A binder at this site must cover oily side chains while keeping the charged and polar groups around them satisfied, since acids, arginines and histidines lie close to aromatic and aliphatic patches. The target is a phosphopantetheinyl transferase from Neorhizobium, and the binder is a nanobody. Every structure and every effect on binding is a computational judgment of a modelled interface, and none is measured.

The target sequence: MTYAVEKTGLDVPRDWVIAATVSAARAAFSGLQALSDVEIAQGARFLRSEDGERYRAAHLLKRHLLGATTGERPQELQFDREVNGKPVLRGITPLDFNLSHSDDWVIAGVSLTGRIGVDVEAERPEPFWREIAGSFLTPAELVAARDSDFLKFWTAKEAGLKAHGAGFAIMPNGVTVAEDGDGFAMQVESMVLRCSWQGLDETHMLAVATTGDMPEIAICRNAAELTAALERISVPVSAAASG

The starting nanobody: QVQLQESGGGLVQAGGSLTLSCAVSGLTFSGYNMGWFRQAPGKEREFVAAISDDGDDIYYTDSVKGRFTISRDNAKNTVFLQMNSLKPEDTAVYYCAASNLPGFANPKLFQLYSYWGQGTQVTVSS

Predicted structure:
Amino acid sequence: MTYAVEKTGLDVPRDWVIAATVSAARAAFSGLQALSDVEIAQGARFLRSEDGERYRAAHLLKRHLLGATTGERPQELQFDREVNGKPVLRGITPLDFNLSHSDDWVIAGVSLTGRIGVDVEAERPEPFWREIAGSFLTPAELVAARDSDFLKFWTAKEAGLKAHGAGFAIMPNGVTVAEDGDGFAMQVESMVLRCSWQGLDETHMLAVATTGDMPEIAICRNAAELTAALERISVPVSAAASG
Amino acid sequence: QVQLQESGGGLVQAGGSLTLSCAVSGLTFSGYNMGWFRQAPGKEREFVAAISDDGDDIYYTDSVKGRFTISRDNAKNTVFLQMNSLKPEDTAVYYCAASNLPGFANPKLFQLYSYWGQGTQVTVSS
Repeated sequence: MTYAVEKTGLDVPRDWVIAATVSAARAAFSGLQALSDVEIAQGARFLRSEDGERYRAAHLLKRHLLGATTGERPQELQFDREVNGKPVLRGITPLDFNLSHSDDWVIAGVSLTGRIGVDVEAERPEPFWREIAGSFLTPAELVAARDSDFLKFWTAKEAGLKAHGAGFAIMPNGVTVAEDGDGFAMQVESMVLRCSWQGLDETHMLAVATTGDMPEIAICRNAAELTAALERISVPVSAAASG
Repeated sequence: QVQLQESGGGLVQAGGSLTLSCAVSGLTFSGYNMGWFRQAPGKEREFVAAISDDGDDIYYTDSVKGRFTISRDNAKNTVFLQMNSLKPEDTAVYYCAASNLPGFANPKLFQLYSYWGQGTQVTVSS
């Protein structure tokens, strides 16, 4: 005798970010045919094999995250672009998603509660950041920021602008990232975003910006961790545990 | 030595089409975001279009949306700008540019591009 128990609660995450290594994604999705013909063709256009592998890993991660979130089969998801070029999921709203990659990391974020942007970057030598600091730091940030802060400012502003999606009218050096309670706040035009940082390893920083609930972040360094994260995301909103 | 070499410019009648190409050498092309900028006589250089290193993020200035298409071929180290429905106001020198900056949310800032081509003239006659 088995009872079907509805498990819907306010503290169940509806918004997720998965940060996975390329090796974790390759192992977890090995043998899966979820990529579209366009994605296969684009991935094959990289001269370096590791660039092609990262591209395929990122798009498999995207499709499996969105599949887990929506209940659709990953291979059947279709995408459009907004007028400014931002990818969107065709015909499924409200839902926002965003991707980022750096070195061996691929990131996919999804929100059912607002807009979302993600950005992952490796630390770079301080002279690199100083060369461009005036292009992305406000005058106040230029004065106050320590050398160790550049990556945080860059990734937060990148994530926030990607969440906003209107892109190019908005100068990053006119957007302030400031402490706000336990997290950080950013305003891009009329859009107010919450922002957080997560170290992924000794050199990589992930920034997440959202107008909705702060997503749960799953860091996946192997196939088992990635599979477990996707299973947690797949829990039916209105259905009992598995039968 | 990094080189960006544009081609495909020329004279065309209003309503016509041109395809610009930019061949890139001396860098790991797959690590670079690519942009097209243009400069008309007596005007400042302005952003036209950009495409991220992996091709996933594409941006256009408003005046060219729906008429211009940016693309890249990472196997040939080449970025393209297909220009359709050309207007006299599209007359300019077009520049290819490359950026290795992390992220790509504001590609219109020409200061963020480290390498530039010599430019190719596009002239649209009425």

Numbering is sequential along each chain, with no antibody scheme. At the start, the binder's CDR2 aspartates hydrogen-bond to target H59 and H101, while its CDR3 reaches target E158 and a greasy surface including F128, I132 and W154.

Trial 1 combines F104L and L109R in CDR3, and the predicted outlook is strongly negative. Originally, binder F104 bonds through its backbone to target E158, and binder L109 rests against target M171 and P172. The variant has no reliable modelled placement. A charge may suit that nonpolar patch poorly, but either replacement could be responsible, and both are dropped.

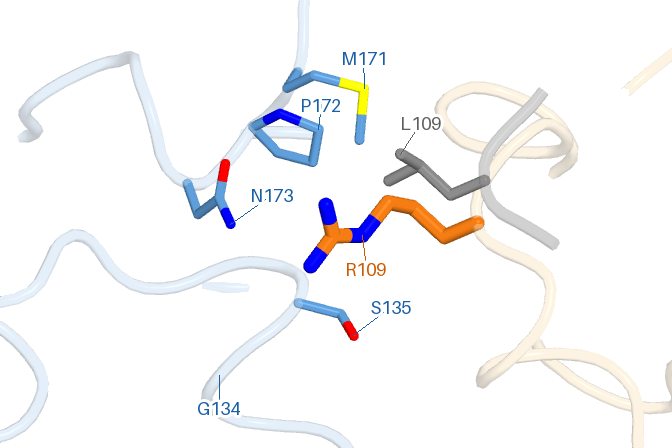
L109R near target M171 and P172, with the old side chain gray, the new one orange and target residues blue. Throughout, dashed lines are the polar contacts of just the one model drawn; the text goes by what most predictions agree on, which may be fewer bonds.

Trial 2 builds G103S from the starting design, and it is predicted to be neither stronger nor weaker. The binder's glycine only grazes target D119, W154 and E158. Serine hydrogen-bonds to target D119, E121 and W154, perhaps merely repaying the cost of displacing water from them. Glycine stays.

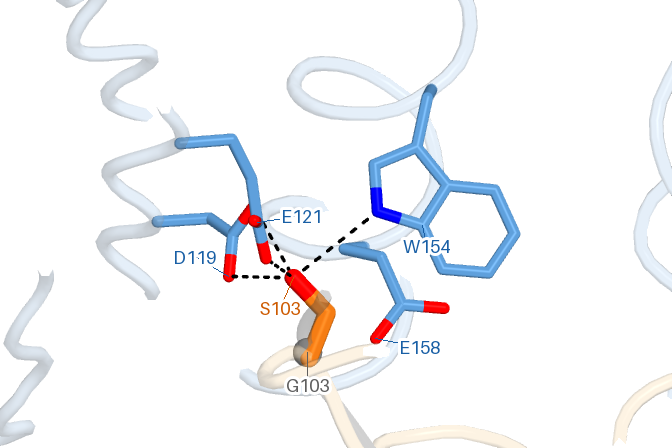
G103S among target D119, E121, W154 and E158.

Trial 3, D56N with L109V, is a large predicted loss. Before the change, binder D56 hydrogen-bonds to target H59 and, by its backbone, to R81. Afterward the complex cannot be modelled with confidence. Removing the charge could matter, as could shortening the leucine beside target M171 and P172. Neither replacement is kept.

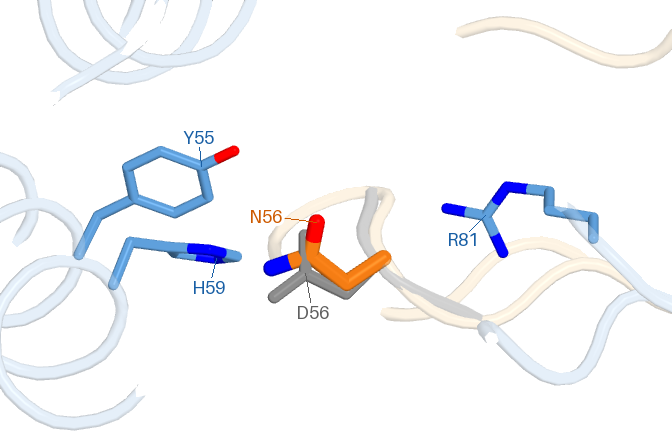
D56N, laid onto the earlier design's pose, near target Y55, H59 and R81.

In trial 4, G103T has a neutral influence on predicted binding. Threonine leans against target D119 without serine's hydrogen bonds. This binder position appears to tolerate a small side chain without profiting from it, and glycine again stays.

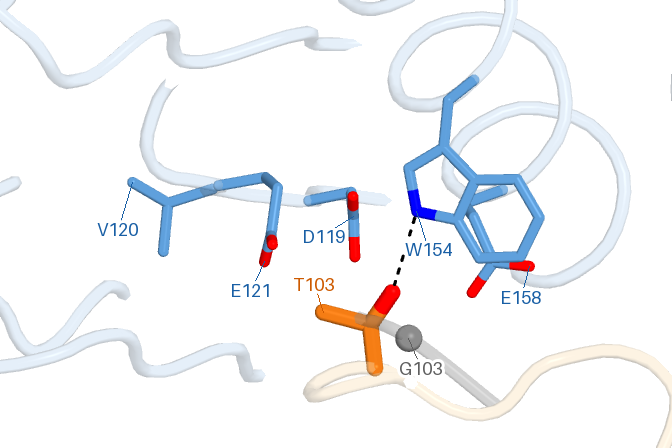
G103T beside target D119, E121, W154 and E158.

Trial 5 makes D54A, which is predicted to bind far worse than the best design so far. The binder's aspartate lies against target Y55 and H101, hydrogen-bonding to the histidine and, through its backbone, to Q42. With alanine, no dependable pose emerges. This lone replacement suggests that the carboxylate helps anchor CDR2, and D54 is retained.

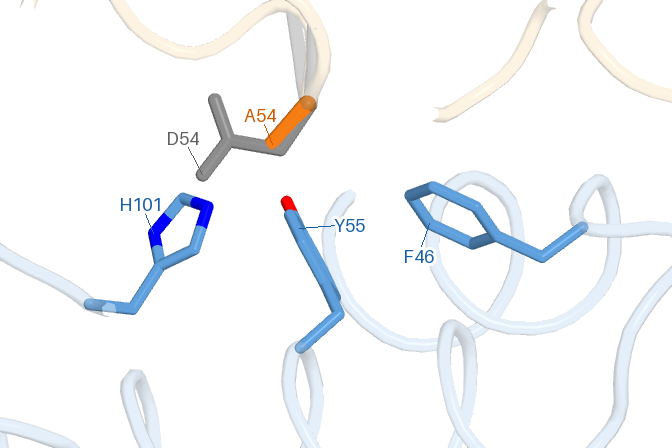
D54A, laid onto the earlier design's pose, near target F46, Y55 and H101.

For trial 6, N106H, the computed outlook is neutral. The binder's asparagine bonds to the backbone of target I170 and touches P172. Histidine keeps the P172 contact, meets target W154 and bonds to E158 instead. The exchange seems an even one, and it is not adopted.

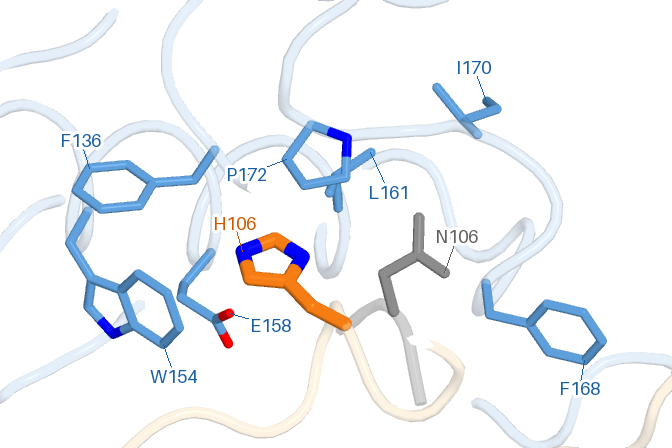
N106H among target W154, E158, I170 and P172.

Trial 7 builds F104I and P107A into the best design so far, giving a much stronger predicted binder. Isoleucine preserves the backbone bond to target E158, while alanine gives up proline's steady contact with target F168. CDR2 also shifts: binder G55 gains a backbone bond to target R81 and binder I58 meets target G85, although binder D54 leaves target Q42 and Y55. Removing a rigid proline and a bulky ring may let CDR3 settle differently, but the credit cannot be divided. Both replacements are carried forward.

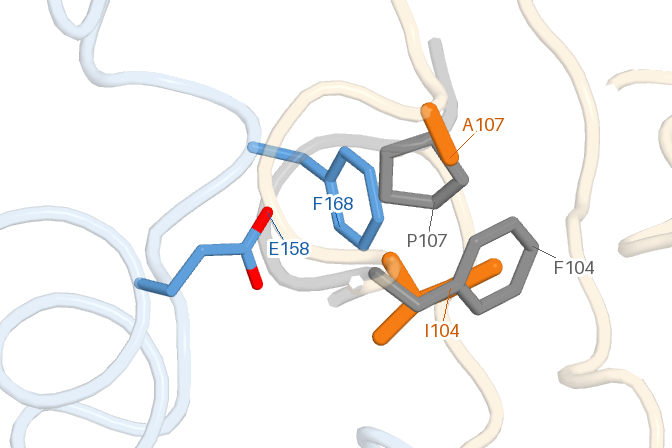
F104I and P107A with target E158 and F168.

Trial 8, G55Q, is a predicted loss. Glutamine keeps glycine's backbone bond to target R81, but neighboring binder D56 loses its own. A new salt bridge from binder D57 to target K162 apparently fails to compensate. This turn may need glycine's backbone freedom, and G55 stays.

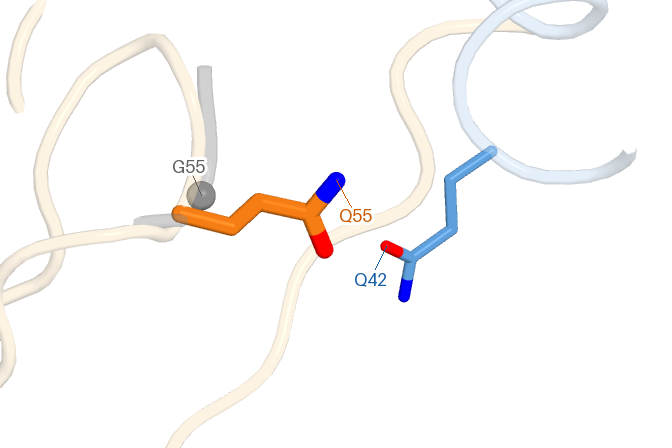
G55Q near target Q42.

In trial 9, G55I with L109R disfavors binding in the model. Isoleucine loses the backbone bond to target R81, again consistent with a turn that prefers glycine. Arginine keeps leucine's contact with target M171 but not with S135. Their shares are unknown, and both are discarded.

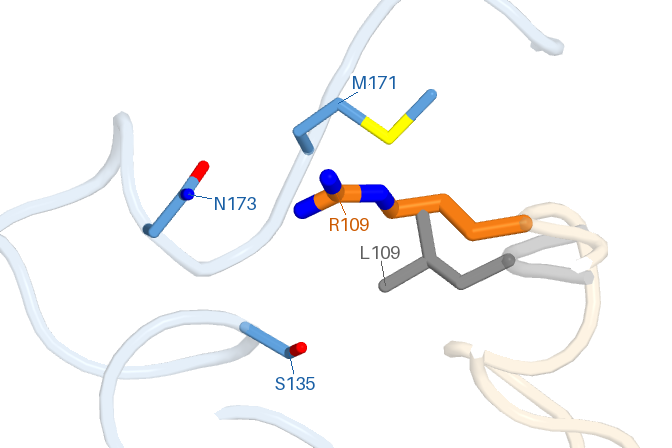
L109R beside target S135, M171 and N173.

Trial 10 pairs S30R with I104Y and is predicted to bind far worse than the best design so far. In CDR1, arginine turns serine's hydrogen bond with target D51 into a salt bridge, but brings positive charge close to target R48. Tyrosine keeps the backbone bond to target E158 and reaches K162, while binder D53 loses its bond to target H101. Repulsion or added bulk could be at fault, and neither replacement stays.

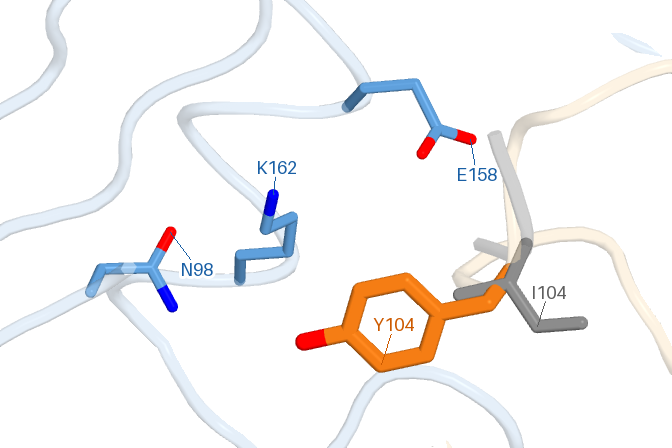
I104Y near target N98, E158 and K162.

For trial 11, N100L with I104F, the predicted outlook is negative. The backbone bond from binder position 100 to target R124 disappears. The restored phenylalanine still bonds through its backbone to target E158 and now touches F168. The result fits a preference for isoleucine, but the lost bond could equally explain it, and the pair is set aside.

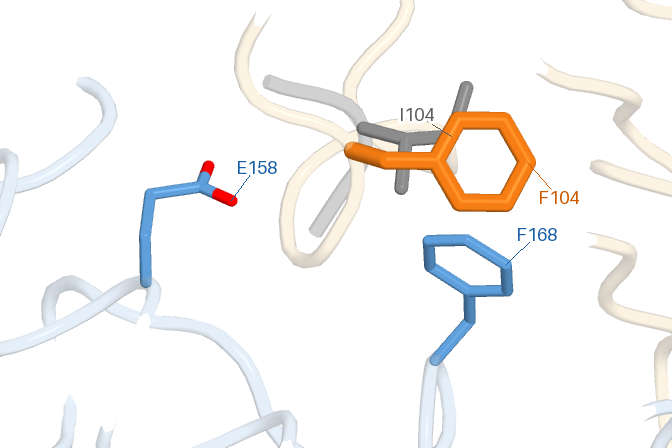
I104F with target E158 and F168.

Trial 12 builds L112K from the best design so far, and the variant is the stronger predicted binder. Leucine lies against target I132 and S135, whereas lysine only brushes S135. Binder Y113 now covers target I132 and hydrogen-bonds to S135, and binder L109 reaches target W154, though binder K108 leaves target F168. The benefit plausibly comes from these neighbors repacking as lysine moves toward water. L112K is carried forward.

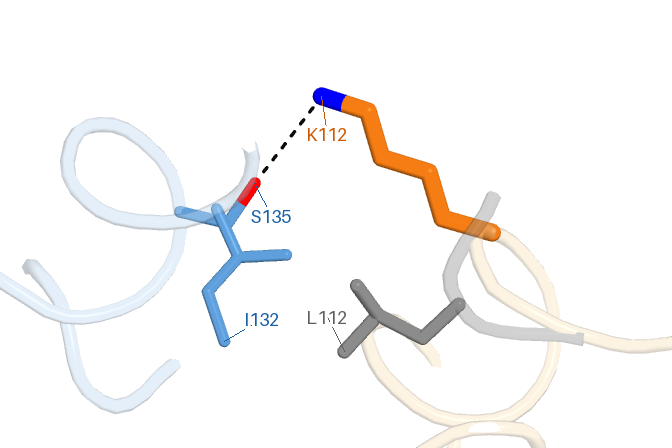
L112K near target I132 and S135.

Trial 13, D56N with Y59R, is a large computed loss. Asparagine holds the backbone bond to target R81 but loses aspartate's hydrogen bond to target H59. Arginine, like tyrosine, lies against target F168. Together with trial 3, this casts suspicion on D56N, although it is never tested alone. Neither replacement is kept.

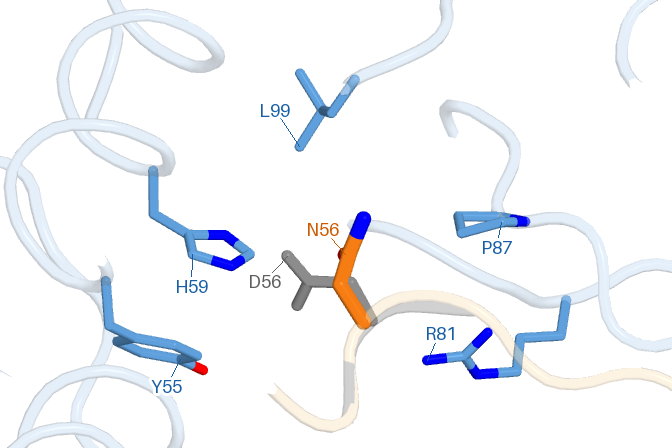
D56N among target Y55, H59 and R81.

In trial 14, D54Y with P102V disfavors predicted binding. Tyrosine touches target R54, Y55 and H101 but lacks aspartate's hydrogen bond to the histidine, echoing the concern raised by alanine. Valine gains a backbone bond to target E121 while surrendering proline's contacts with target R124, F128 and W154. Either sacrifice could matter, and both are rejected.

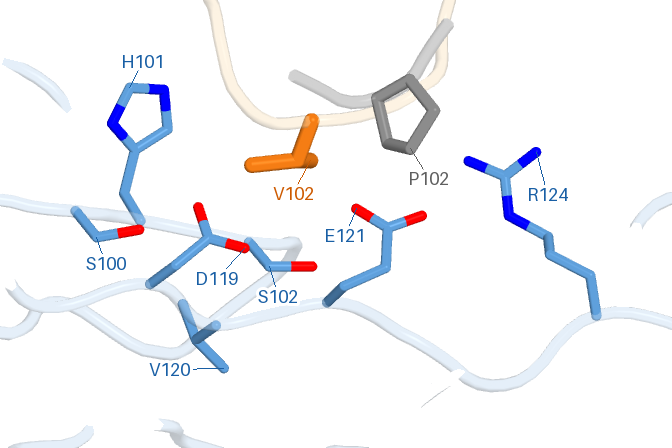
P102V near target S102, E121 and R124.

Trial 15 joins G55Y and L101Q, and the variant is expected to bind far worse than the best design so far. Tyrosine reaches target F46 and bonds through its backbone to R81, but again displaces the glycine. Binder L101 nestles among target F128, I132 and W154, whereas glutamine only skims I132. A polar amide probably suits this greasy patch poorly, though its effect is not isolated. Both are dropped.

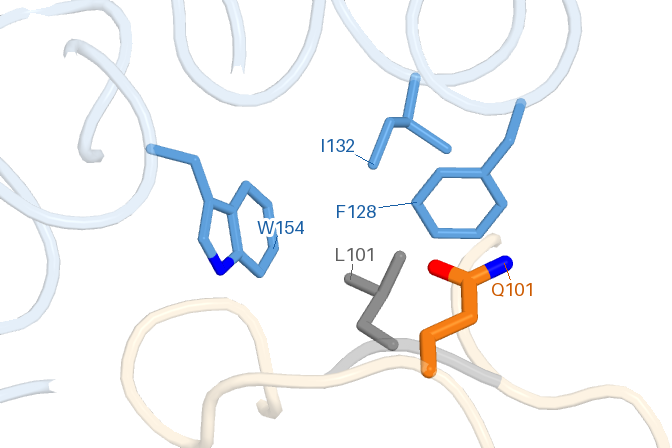
L101Q with target F128, I132 and W154.

For trial 16, Y59H with N106D, the predicted outlook is strongly negative. Histidine loses tyrosine's contact with target F168. Aspartate still touches target P172 but places negative charge near target E158, and binder L101 and L109 both lose target W154. Repulsion would fit the tolerance of histidine at binder position 106, but the lost aromatic contact may also contribute. Neither replacement stays.

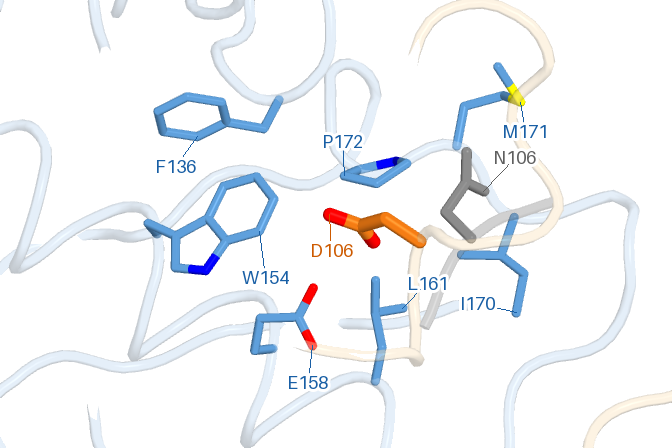
N106D among target W154, E158 and P172.

The best design overall comes from trial 12 and carries F104I, P107A and L112K. Its interface is modelled with confidence, and its predicted binding is far better than the start's.

Its sequence: QVQLQESGGGLVQAGGSLTLSCAVSGLTFSGYNMGWFRQAPGKEREFVAAISDDGDDIYYTDSVKGRFTISRDNAKNTVFLQMNSLKPEDTAVYYCAASNLPGIANAKLFQKYSYWGQGTQVTVSS

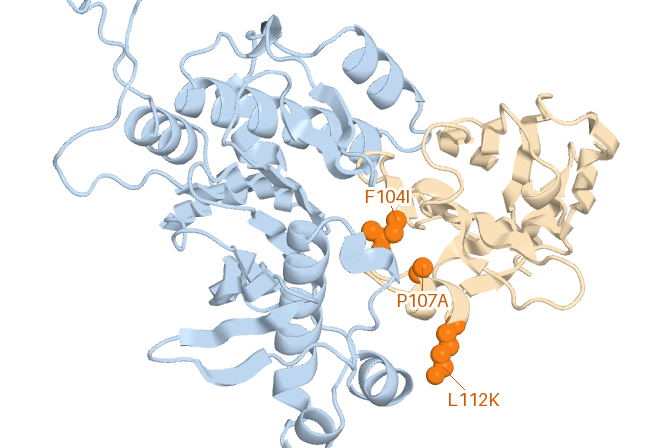
The whole final complex, with the target pale blue, the binder pale orange and the side chains that differ from the start as orange spheres.

For this target, the predictions favor an acidic CDR2, with binder D53 and D54 at target H101, binder D56 at target H59, and flexible glycine at binder position 55. They favor nonpolar cover from binder L101, P102 and L109 around target W154, and aromatic binder Y59 against target F168. Binder I104 and A105 hold target E158 through their backbones, and small A107, in the final model, bonds backbone to backbone with target F168. Lysine suits binder position 112, apparently leaving Y113 to meet target I132 and S135.

The predictions argue against removing the aspartate at binder position 54 or enlarging G55. Less certainly, since the evidence comes from paired replacements, they discourage neutralizing binder D56, making L101 polar, or placing like charges beside target R48 and E158. Extra contacts alone, as at binder position 103, bring no predicted gain.